# Side-chain substitutions in a minibinder for a DUF6455 protein

The target is a DUF6455 domain-containing protein from Rhodobacterales.

Target sequence: MKPMGSLTEHYWLVQRMAKALGCDTAQAVEEGRLDPQEWAEMVTRCRGCQVTCACRDWLARAELEEAPRAEAIGGCENALVFAEL

Starting binder: SIQAFILYEDEEEKKTVFAMVELDDDGNLNIIVISTKGSHAEIEIKEDELNEESIREKLSRAIKKGLGDKFSDEVIDEIVDTLVPYLMPLINQ

Co-folded model of the target and the binder:
């Protein structure tokens, strides 16, 4: 069983990925497209992710770019959720 | 597991505040309070400080610091009063 990451650590990875993809989680909540429990489940899925180190490197590169990327890092447990936000 | 609690809603201003909460494997309480207006507060309460008085004091201080730019002290006090009862069952398990 692989170790789980911290709540804070993975909350911010989810938020960084959303921004890198041009998604606005706060707007999704206000428009009823995402409820707070679904947002917490994204964090839980991120804590089980097997690509966390690569994800941080991917995000660091994406954050230097002005245009959002079209797809999440390969292996992202939340890729399908981000695609529908 | 991570649980989410809605703490405050104002549909006219499109302001929602909620928390994500976890009791970790070390027995520490980890909390992120999030507003849809971009403000947030992060709180960790150590296992040996898990009592209502300490929790309330730490929450009030952190949430006023993190959300005070968008929310009045009165609303923040309401947020704390709403959150504390959700937390007490978690730490008594």
């Amino acid at each position: 069983m692989k170790p789980m990451g911290s709540l804070t650590e993975h909350y911010w990875l989810v938020q960084r990925m959303a921004k890198a993809l041009g998604c606005d989680t706060a707007q999704a909540v206000e428009e009823g497209r995402l409820d707070p429990q679904e947002w917490a489940e994204m964090v839980t899925r991120c804590r089980g992710c097997q690509v966390t180190c690569a994800c941080r490197d991917w995000l660091a590169r994406a954050e230097l770019e002005e245009a959002p990327r079209a797809e999440a890092i390969g292996g992202c447990e939340n890729a399908l959720v981000f695609a529908e936000l | 597991s991570i649980q989410a609690f809605i703490l405050y809603e104002d549909e006219e201003e499109k302001k929602t505040v909620f928390a994500m909460v976890e009791l970790d494997d070390d027995g520490n309480l980890n909390i992120i309070v999030i507003s849809t207006k971009g403000s947030h507060a992060e709180i960790e309460i150590k296992e040996d400080e898990l009592n209502e008085e300490s929790i309330r004091e730490k929450l009030s201080r952190a949430i006023k610091k993190g959300l005070g730019d968008k929310f009045s002290d009165e609303v923040i006090d309401e947020i704390v009063d709403t959150l504390v009862p959700y937390l007490m069952p978690l730490i008594n398990q």

None of these binders has been made or assayed; all structures and binding effects are computed predictions.

## 1. K14R+K15R+N28D+S35L

K14R+K15R+N28D+S35L versus the starting binder, which is the current lead: predicted to be equivalent. Binder K14 rests against target E30, whereas R14 only brushes target E30 and E31. Binder position 15 stays peripheral, and 28 and 35 make no lasting contact, which may explain the tolerance. Binder A4 loses its packing against target Q37. The lead is unchanged.

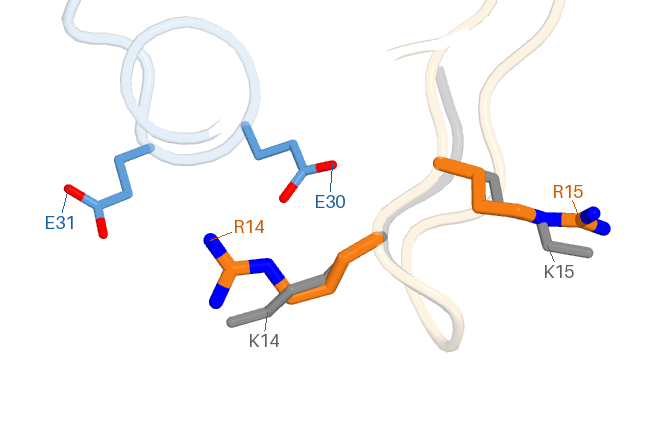
K14R and K15R beside target E30 and E31, with old side chains gray, new ones orange and target residues blue. Here and below, any dashes link polar atoms that lie close in one sampled model; the text follows the consensus of the predictions, so the two can differ.

## 2. T16S+I34Y+E42H

The prediction for T16S+I34Y+E42H is affinity-reducing. Binder T16, on the second strand, hydrogen-bonds to target E30 through both backbone and side chain; S16 loses that contact despite keeping a hydroxyl. Binder Y34 trades target Y11 for W39, while H42 preserves the hydrogen bond to target W12 and adds packing. Binder A4 and I6 also lose their hold on target Q37 and P36, respectively, so the losses plausibly outweigh the gains.

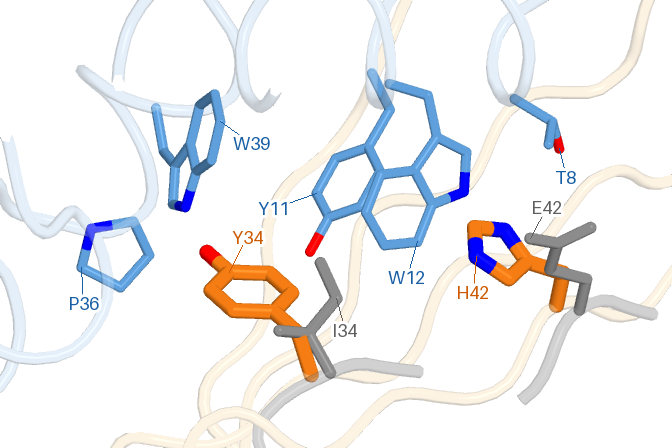
E42H and I34Y among target T8, Y11, W12, P36 and W39.

## 3. I6M+K14Y+F18I

Modeled here is I6M+K14Y+F18I, which appears to leave binding unaffected. Binder M6 still lies against target P36, and I18 covers target P36 and W39 as the phenylalanine did, so this patch seems not to need an aromatic ring. Binder Y14 has only a glancing contact with target E30. The current lead stays.

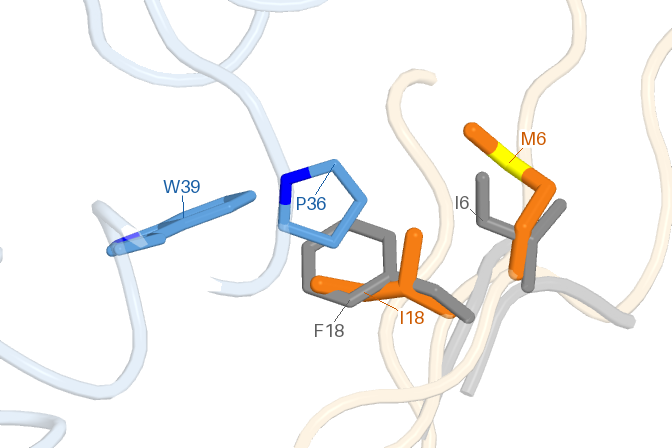
F18I and I6M near target P36 and W39.

## 4. I2V+K14I+E22S+I34L

The predicted affinity of the I2V+K14I+E22S+I34L variant decreases. Binder E22 forms a salt bridge with target R47, which S22 replaces with an uncharged hydrogen bond while also touching target L7. Losing the charge pair is one plausible cost. Binder V2 shifts from target V43 to A40 and bonds to target T44 through the backbone. Binder I14 stays against target E30, and L34 adds target W39 to Y11.

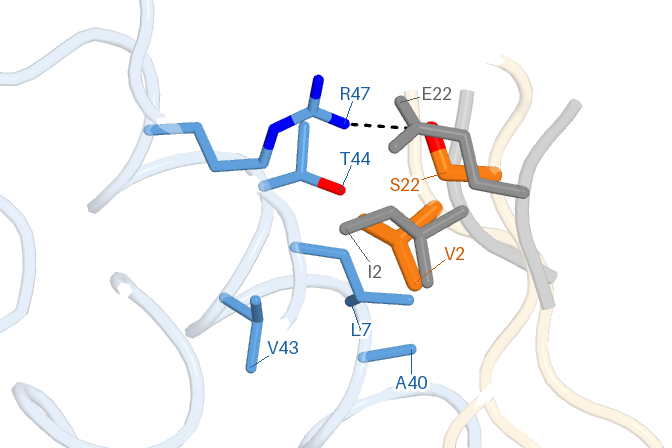
I2V and E22S with target L7, A40, V43, T44 and R47.

## 5. A4F+T36I+E42L

By prediction, A4F+T36I+E42L may well bind far less tightly than the current lead. Binder F4 reaches target A40 but loses the backbone hydrogen bond to target Q37. In a binder loop, T36 touches target A26, V29 and E30 and hydrogen-bonds to E30; I36 retains only V29. Binder L42 meets target W12 but cannot accept its indole hydrogen bond. Extra hydrophobic bulk seems a poor exchange for these polar links.

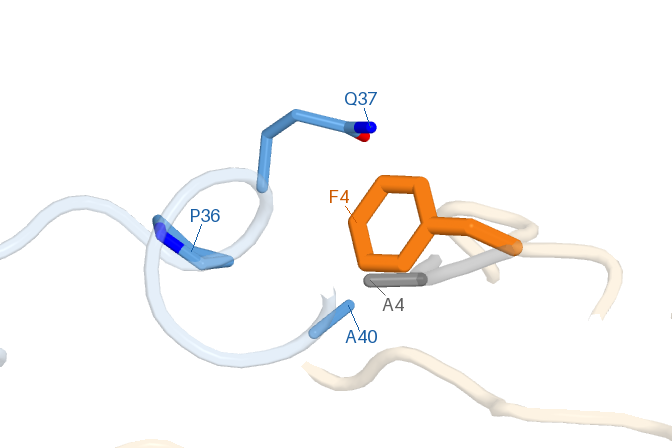
A4F beside target P36, Q37 and A40.

## 6. K14E+M20F+E42K

K14E+M20F+E42K versus the current lead: predicted to be much weaker. Binder M20 sits among target Y11, W39, A40 and V43; F20 keeps these and adds target L7, though a rigid ring may fit less comfortably. Binder K42 touches target T8 but gives up the bond to W12, and E14 brings a negative charge near target E30. Any of these could contribute.

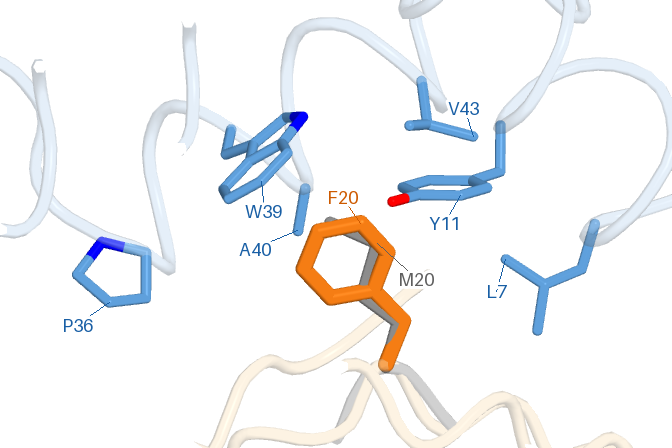
M20F amid target L7, Y11, P36, W39, A40 and V43.

## 7. F18V+E22D+I91L

F18V+E22D+I91L is predicted to be affinity-enhancing, and becomes the current lead. Binder D22 holds the salt bridge to target R47 with a shorter side chain and now touches target L7. Binder V18 keeps target P36 but releases W39, and L91 lies away from the interface. Elsewhere, binder I2 gains a backbone hydrogen bond to target Q37, and I32 reaches target W12. Smaller side chains may let the sheet settle closer, although no substitution can be credited individually.

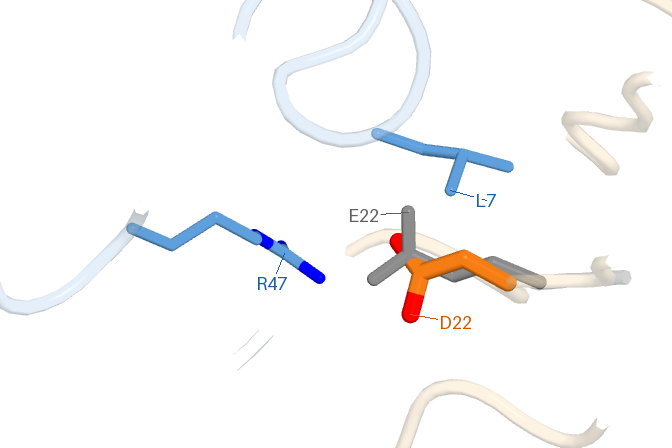
E22D next to target L7 and R47.

## 8. V18L+D22E+N30P+E42D

The model for V18L+D22E+N30P+E42D suggests severely impaired binding. No reliable bound arrangement emerges, so the new contacts are unknown. Proline at binder position 30, where asparagine only grazed target L7, removes a backbone NH and could disrupt the third strand. Binder D42 may be too short to reach target W12. Glutamate at binder position 22 already paired with target R47 in the starting design, making it a less likely culprit.

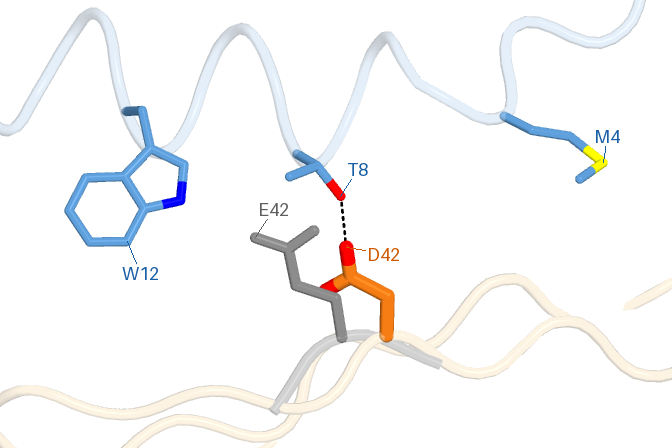
E42D near target M4, T8 and W12.

## 9. A4F+K14Y+V21A+I32V

With A4F+K14Y+V21A+I32V, computed affinity drops sharply, and the binder's placement is uncertain. In the lead, binder A4 sits against target P36 and Q37, where phenylalanine may crowd the backbone hydrogen bond, as variant 5 suggests. Shortening binder I32 could weaken its contact with target L7, Y11 and W12, while V21A trims a residue that hardly meets the target. K14Y was tolerated in variant 3.

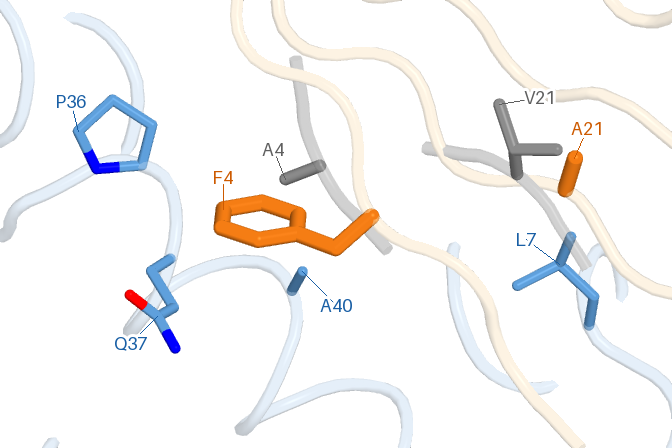
A4F and V21A with target L7, P36, Q37 and A40.

## 10. K14L+T16V+I34L+E42D

The K14L+T16V+I34L+E42D variant is expected to bind far less tightly than the current lead. Valine resembles threonine in shape but lacks its hydroxyl, and binder V16 loses the hydrogen bonding to target E30. Binder D42 loses the bond to target W12. Binder L14 and L34 keep their predecessors' partners, which points toward the missing polar links. A new salt bridge from binder K37 to target E30 apparently cannot compensate.

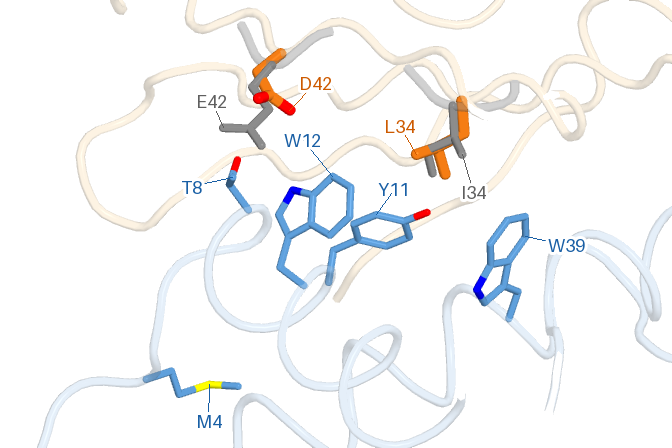
I34L and E42D with target M4, T8, Y11, W12 and W39.

## 11. V21P+D22Y+E42D

V21P+D22Y+E42D versus the current lead: far weaker in the prediction. Binder Y22 leans on target R47 without a salt bridge, and D42 again makes no hydrogen bond to target W12. Binder P21 has no lasting target contact but may distort the second strand. Consistent with that, the neighboring M20 loses target Y11; binder I32 also loses target W12.

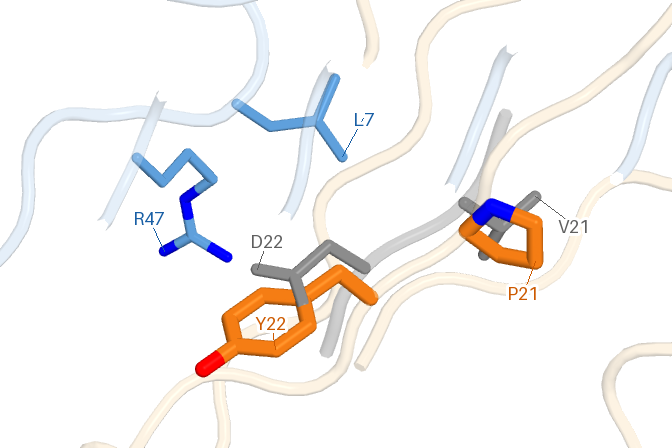
D22Y and V21P beside target L7 and R47.

## 12. T16Y+D26E+I34V

T16Y+D26E+I34V is computed to be affinity-reducing. Binder Y16 rests against target E30 without threonine's hydrogen bonding, even as binder K37 gains a salt bridge there. Binder V34 still meets target Y11 and W39, and position 26 stays clear of the target. Binder I2 loses target Q37 and A40, and A4 loses target P36. As in variant 2, replacing T16 coincides with loosening near the binder's N-terminus.

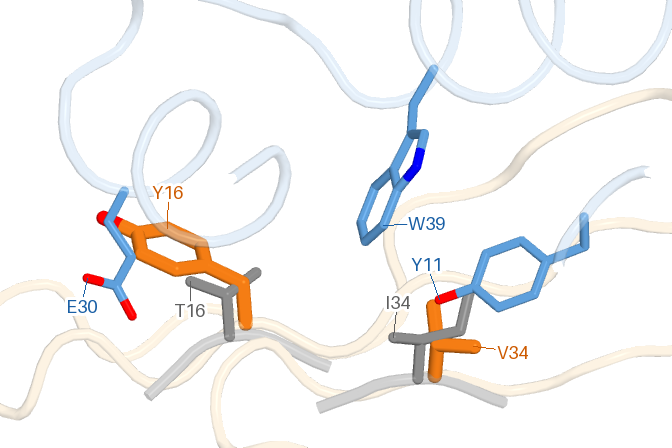
I34V and T16Y with target Y11, E30 and W39.

## 13. K14R+K15R+D26H+E57R

When K14R+K15R+D26H+E57R is modeled, binding appears essentially unchanged. Binder R14 stays against target E30 and adds a salt bridge to target E31, while R15 remains marginal and positions 26 and 57 stay off the interface. A charge pair at the rim may be worth little because water competes for both partners. The current lead is retained.

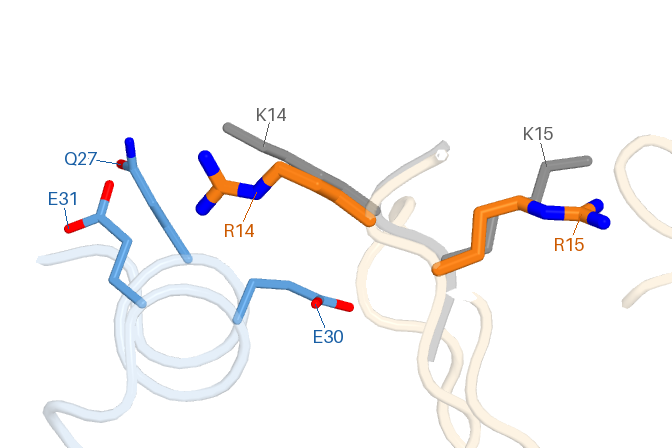
K14R and K15R near target Q27, E30 and E31.

## 14. K14E+K15G+N30D

Predicted affinity for K14E+K15G+N30D falls steeply, and no dependable complex is obtained. Binder E14 would face the like-charged target E30, as in variant 6, and glycine at binder position 15 could destabilize the second strand. Binder N30 had only slight contact with target L7, so the contacts say little about the effect of aspartate there.

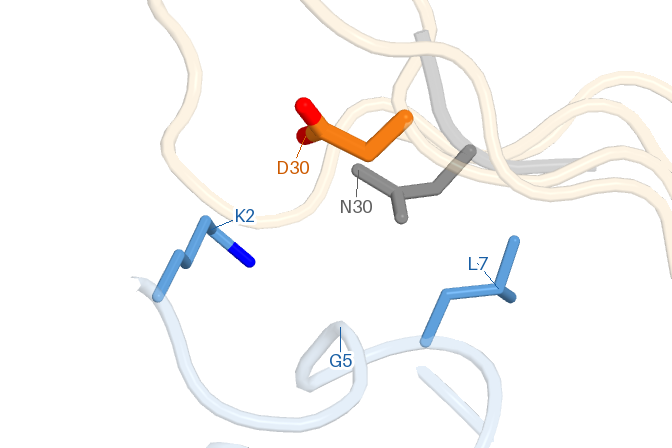
N30D, with the variant overlaid on the earlier design's pose, near target K2, G5 and L7.

## 15. Q3H+I6E+K14R+K15R

According to the model, Q3H+I6E+K14R+K15R may well bind as tightly as the current lead, which stays in place. Binder H3 drops a faint contact with target Q37, E6 largely withdraws from target P36, and R14 and R15 contact target E30 much as the lysines did. Binder I2 and A4 both lose their backbone hydrogen bonds to target Q37. The contacts do not explain the unchanged outcome, which cautions against treating those bonds as indispensable.

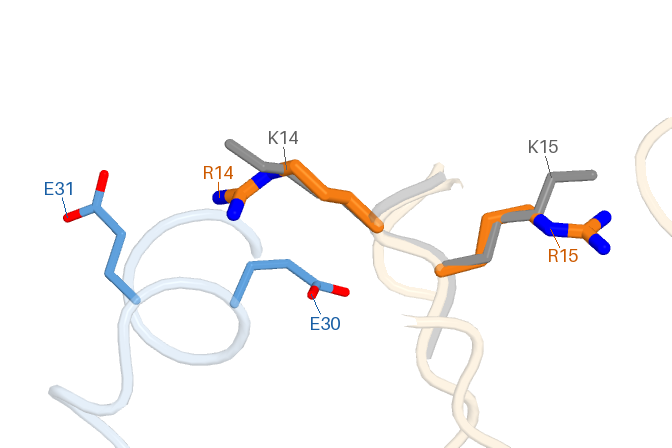
K14R and K15R alongside target E30 and E31.

## 16. E9R+K14R+K15R+P89K

E9R+K14R+K15R+P89K versus the current lead: predicted to be stronger, so it becomes the new lead. Binder E9, on the first strand, had no lasting target contact; R9 just reaches target V29 and E30. Binder R14 and R15 keep the lysines' contacts, and K89 lies in a helix away from the target. K14R+K15R brought no gain in variants 1, 13 and 15, hinting at E9R or P89K. Better charge complementarity with target E30 and a more regular binder helix are both possible explanations.

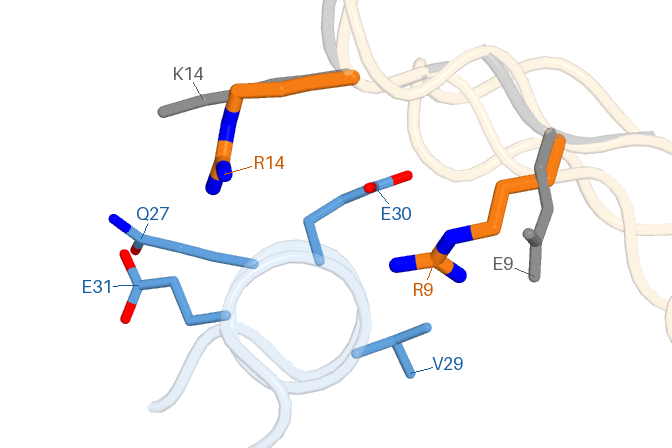
K14R and E9R near target Q27, V29, E30 and E31.

## 17. A4R+R14L+D22F+T36P

The prediction for A4R+R14L+D22F+T36P is strongly affinity-reducing, with no trustworthy binding geometry. Binder R4 brings bulk to the close approach at target P36 and Q37. Binder F22 cannot form a salt bridge with target R47, P36 in the binder lacks the hydroxyl available to target E30, and binder L14 removes a nearby positive charge. Their separate costs cannot be resolved.

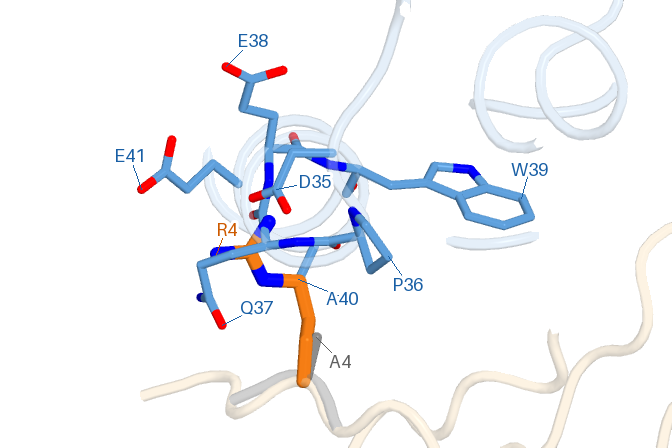
A4R, with the variant overlaid on the earlier design's pose, beside target D35 through E41.

## 18. A4L+R9G+M20P+H40F

Modeling A4L+R9G+M20P+H40F indicates greatly impaired binding, and the complex cannot be placed with confidence. Binder P20 would remove methionine's reach into the patch around target Y11 and W39 and could break the strand, while G9 may loosen the adjacent one. Binder L4 again enlarges a small residue, and F40 replaces the histidine lying against target W12.

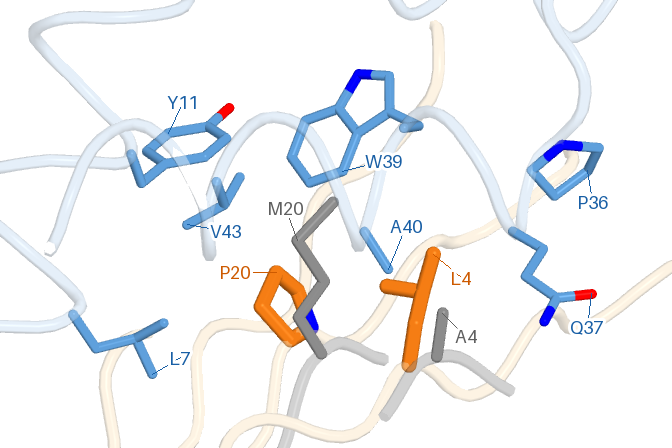
M20P and A4L with target L7, Y11, P36, Q37, W39, A40 and V43.

## The best design and what the target favors

Variant 16 is the best overall. It carries E9R+K14R+K15R+F18V+E22D+P89K+I91L, has a confidently modeled interface, and is predicted to bind far better than the starting binder.

Final binder: SIQAFILYRDEEERRTVVAMVDLDDDGNLNIIVISTKGSHAEIEIKEDELNEESIREKLSRAIKKGLGDKFSDEVIDEIVDTLVPYLMKLLNQ

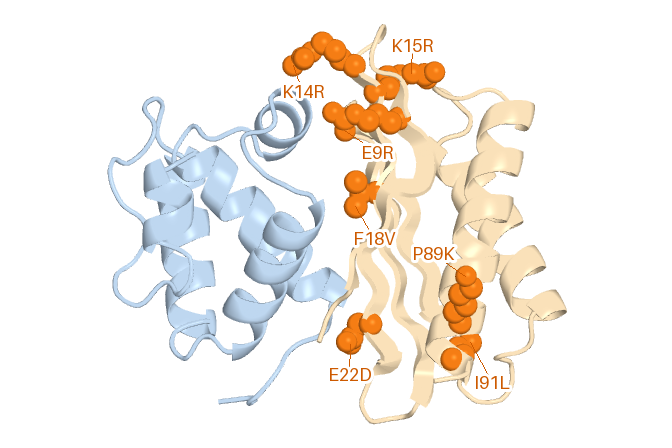
The final complex, with the target pale blue, the binder pale orange and side chains that differ from the start as orange spheres.

Every variant combines substitutions, so preferences at single positions are inferences. The predictions favor a binder sheet that lays aliphatic side chains across the target's helices. Binder I2, M20, I32 and I34 cover target L7, Y11, W12, W39, A40 and V43, while binder I6 and V18 meet target P36. Position 6 tolerates change, and position 18 needs no aromatic ring. Binder position 4 is best kept small beside target P36 and Q37.

Around this center, the predictions favor specific polar partners: binder T16 and T36 for target E30, an acid at binder position 22 for target R47, and the full length of binder E42 for target W12, which binder H40 also touches. Positive charge at binder positions 9, 14 and 15 is compatible with the acidic rim at target E30 and E31.

The predictions argue against bulk at binder position 4, glutamate at 14, proline or glycine within the strands, and trading the polar partners for hydrophobic residues, even when these add contacts.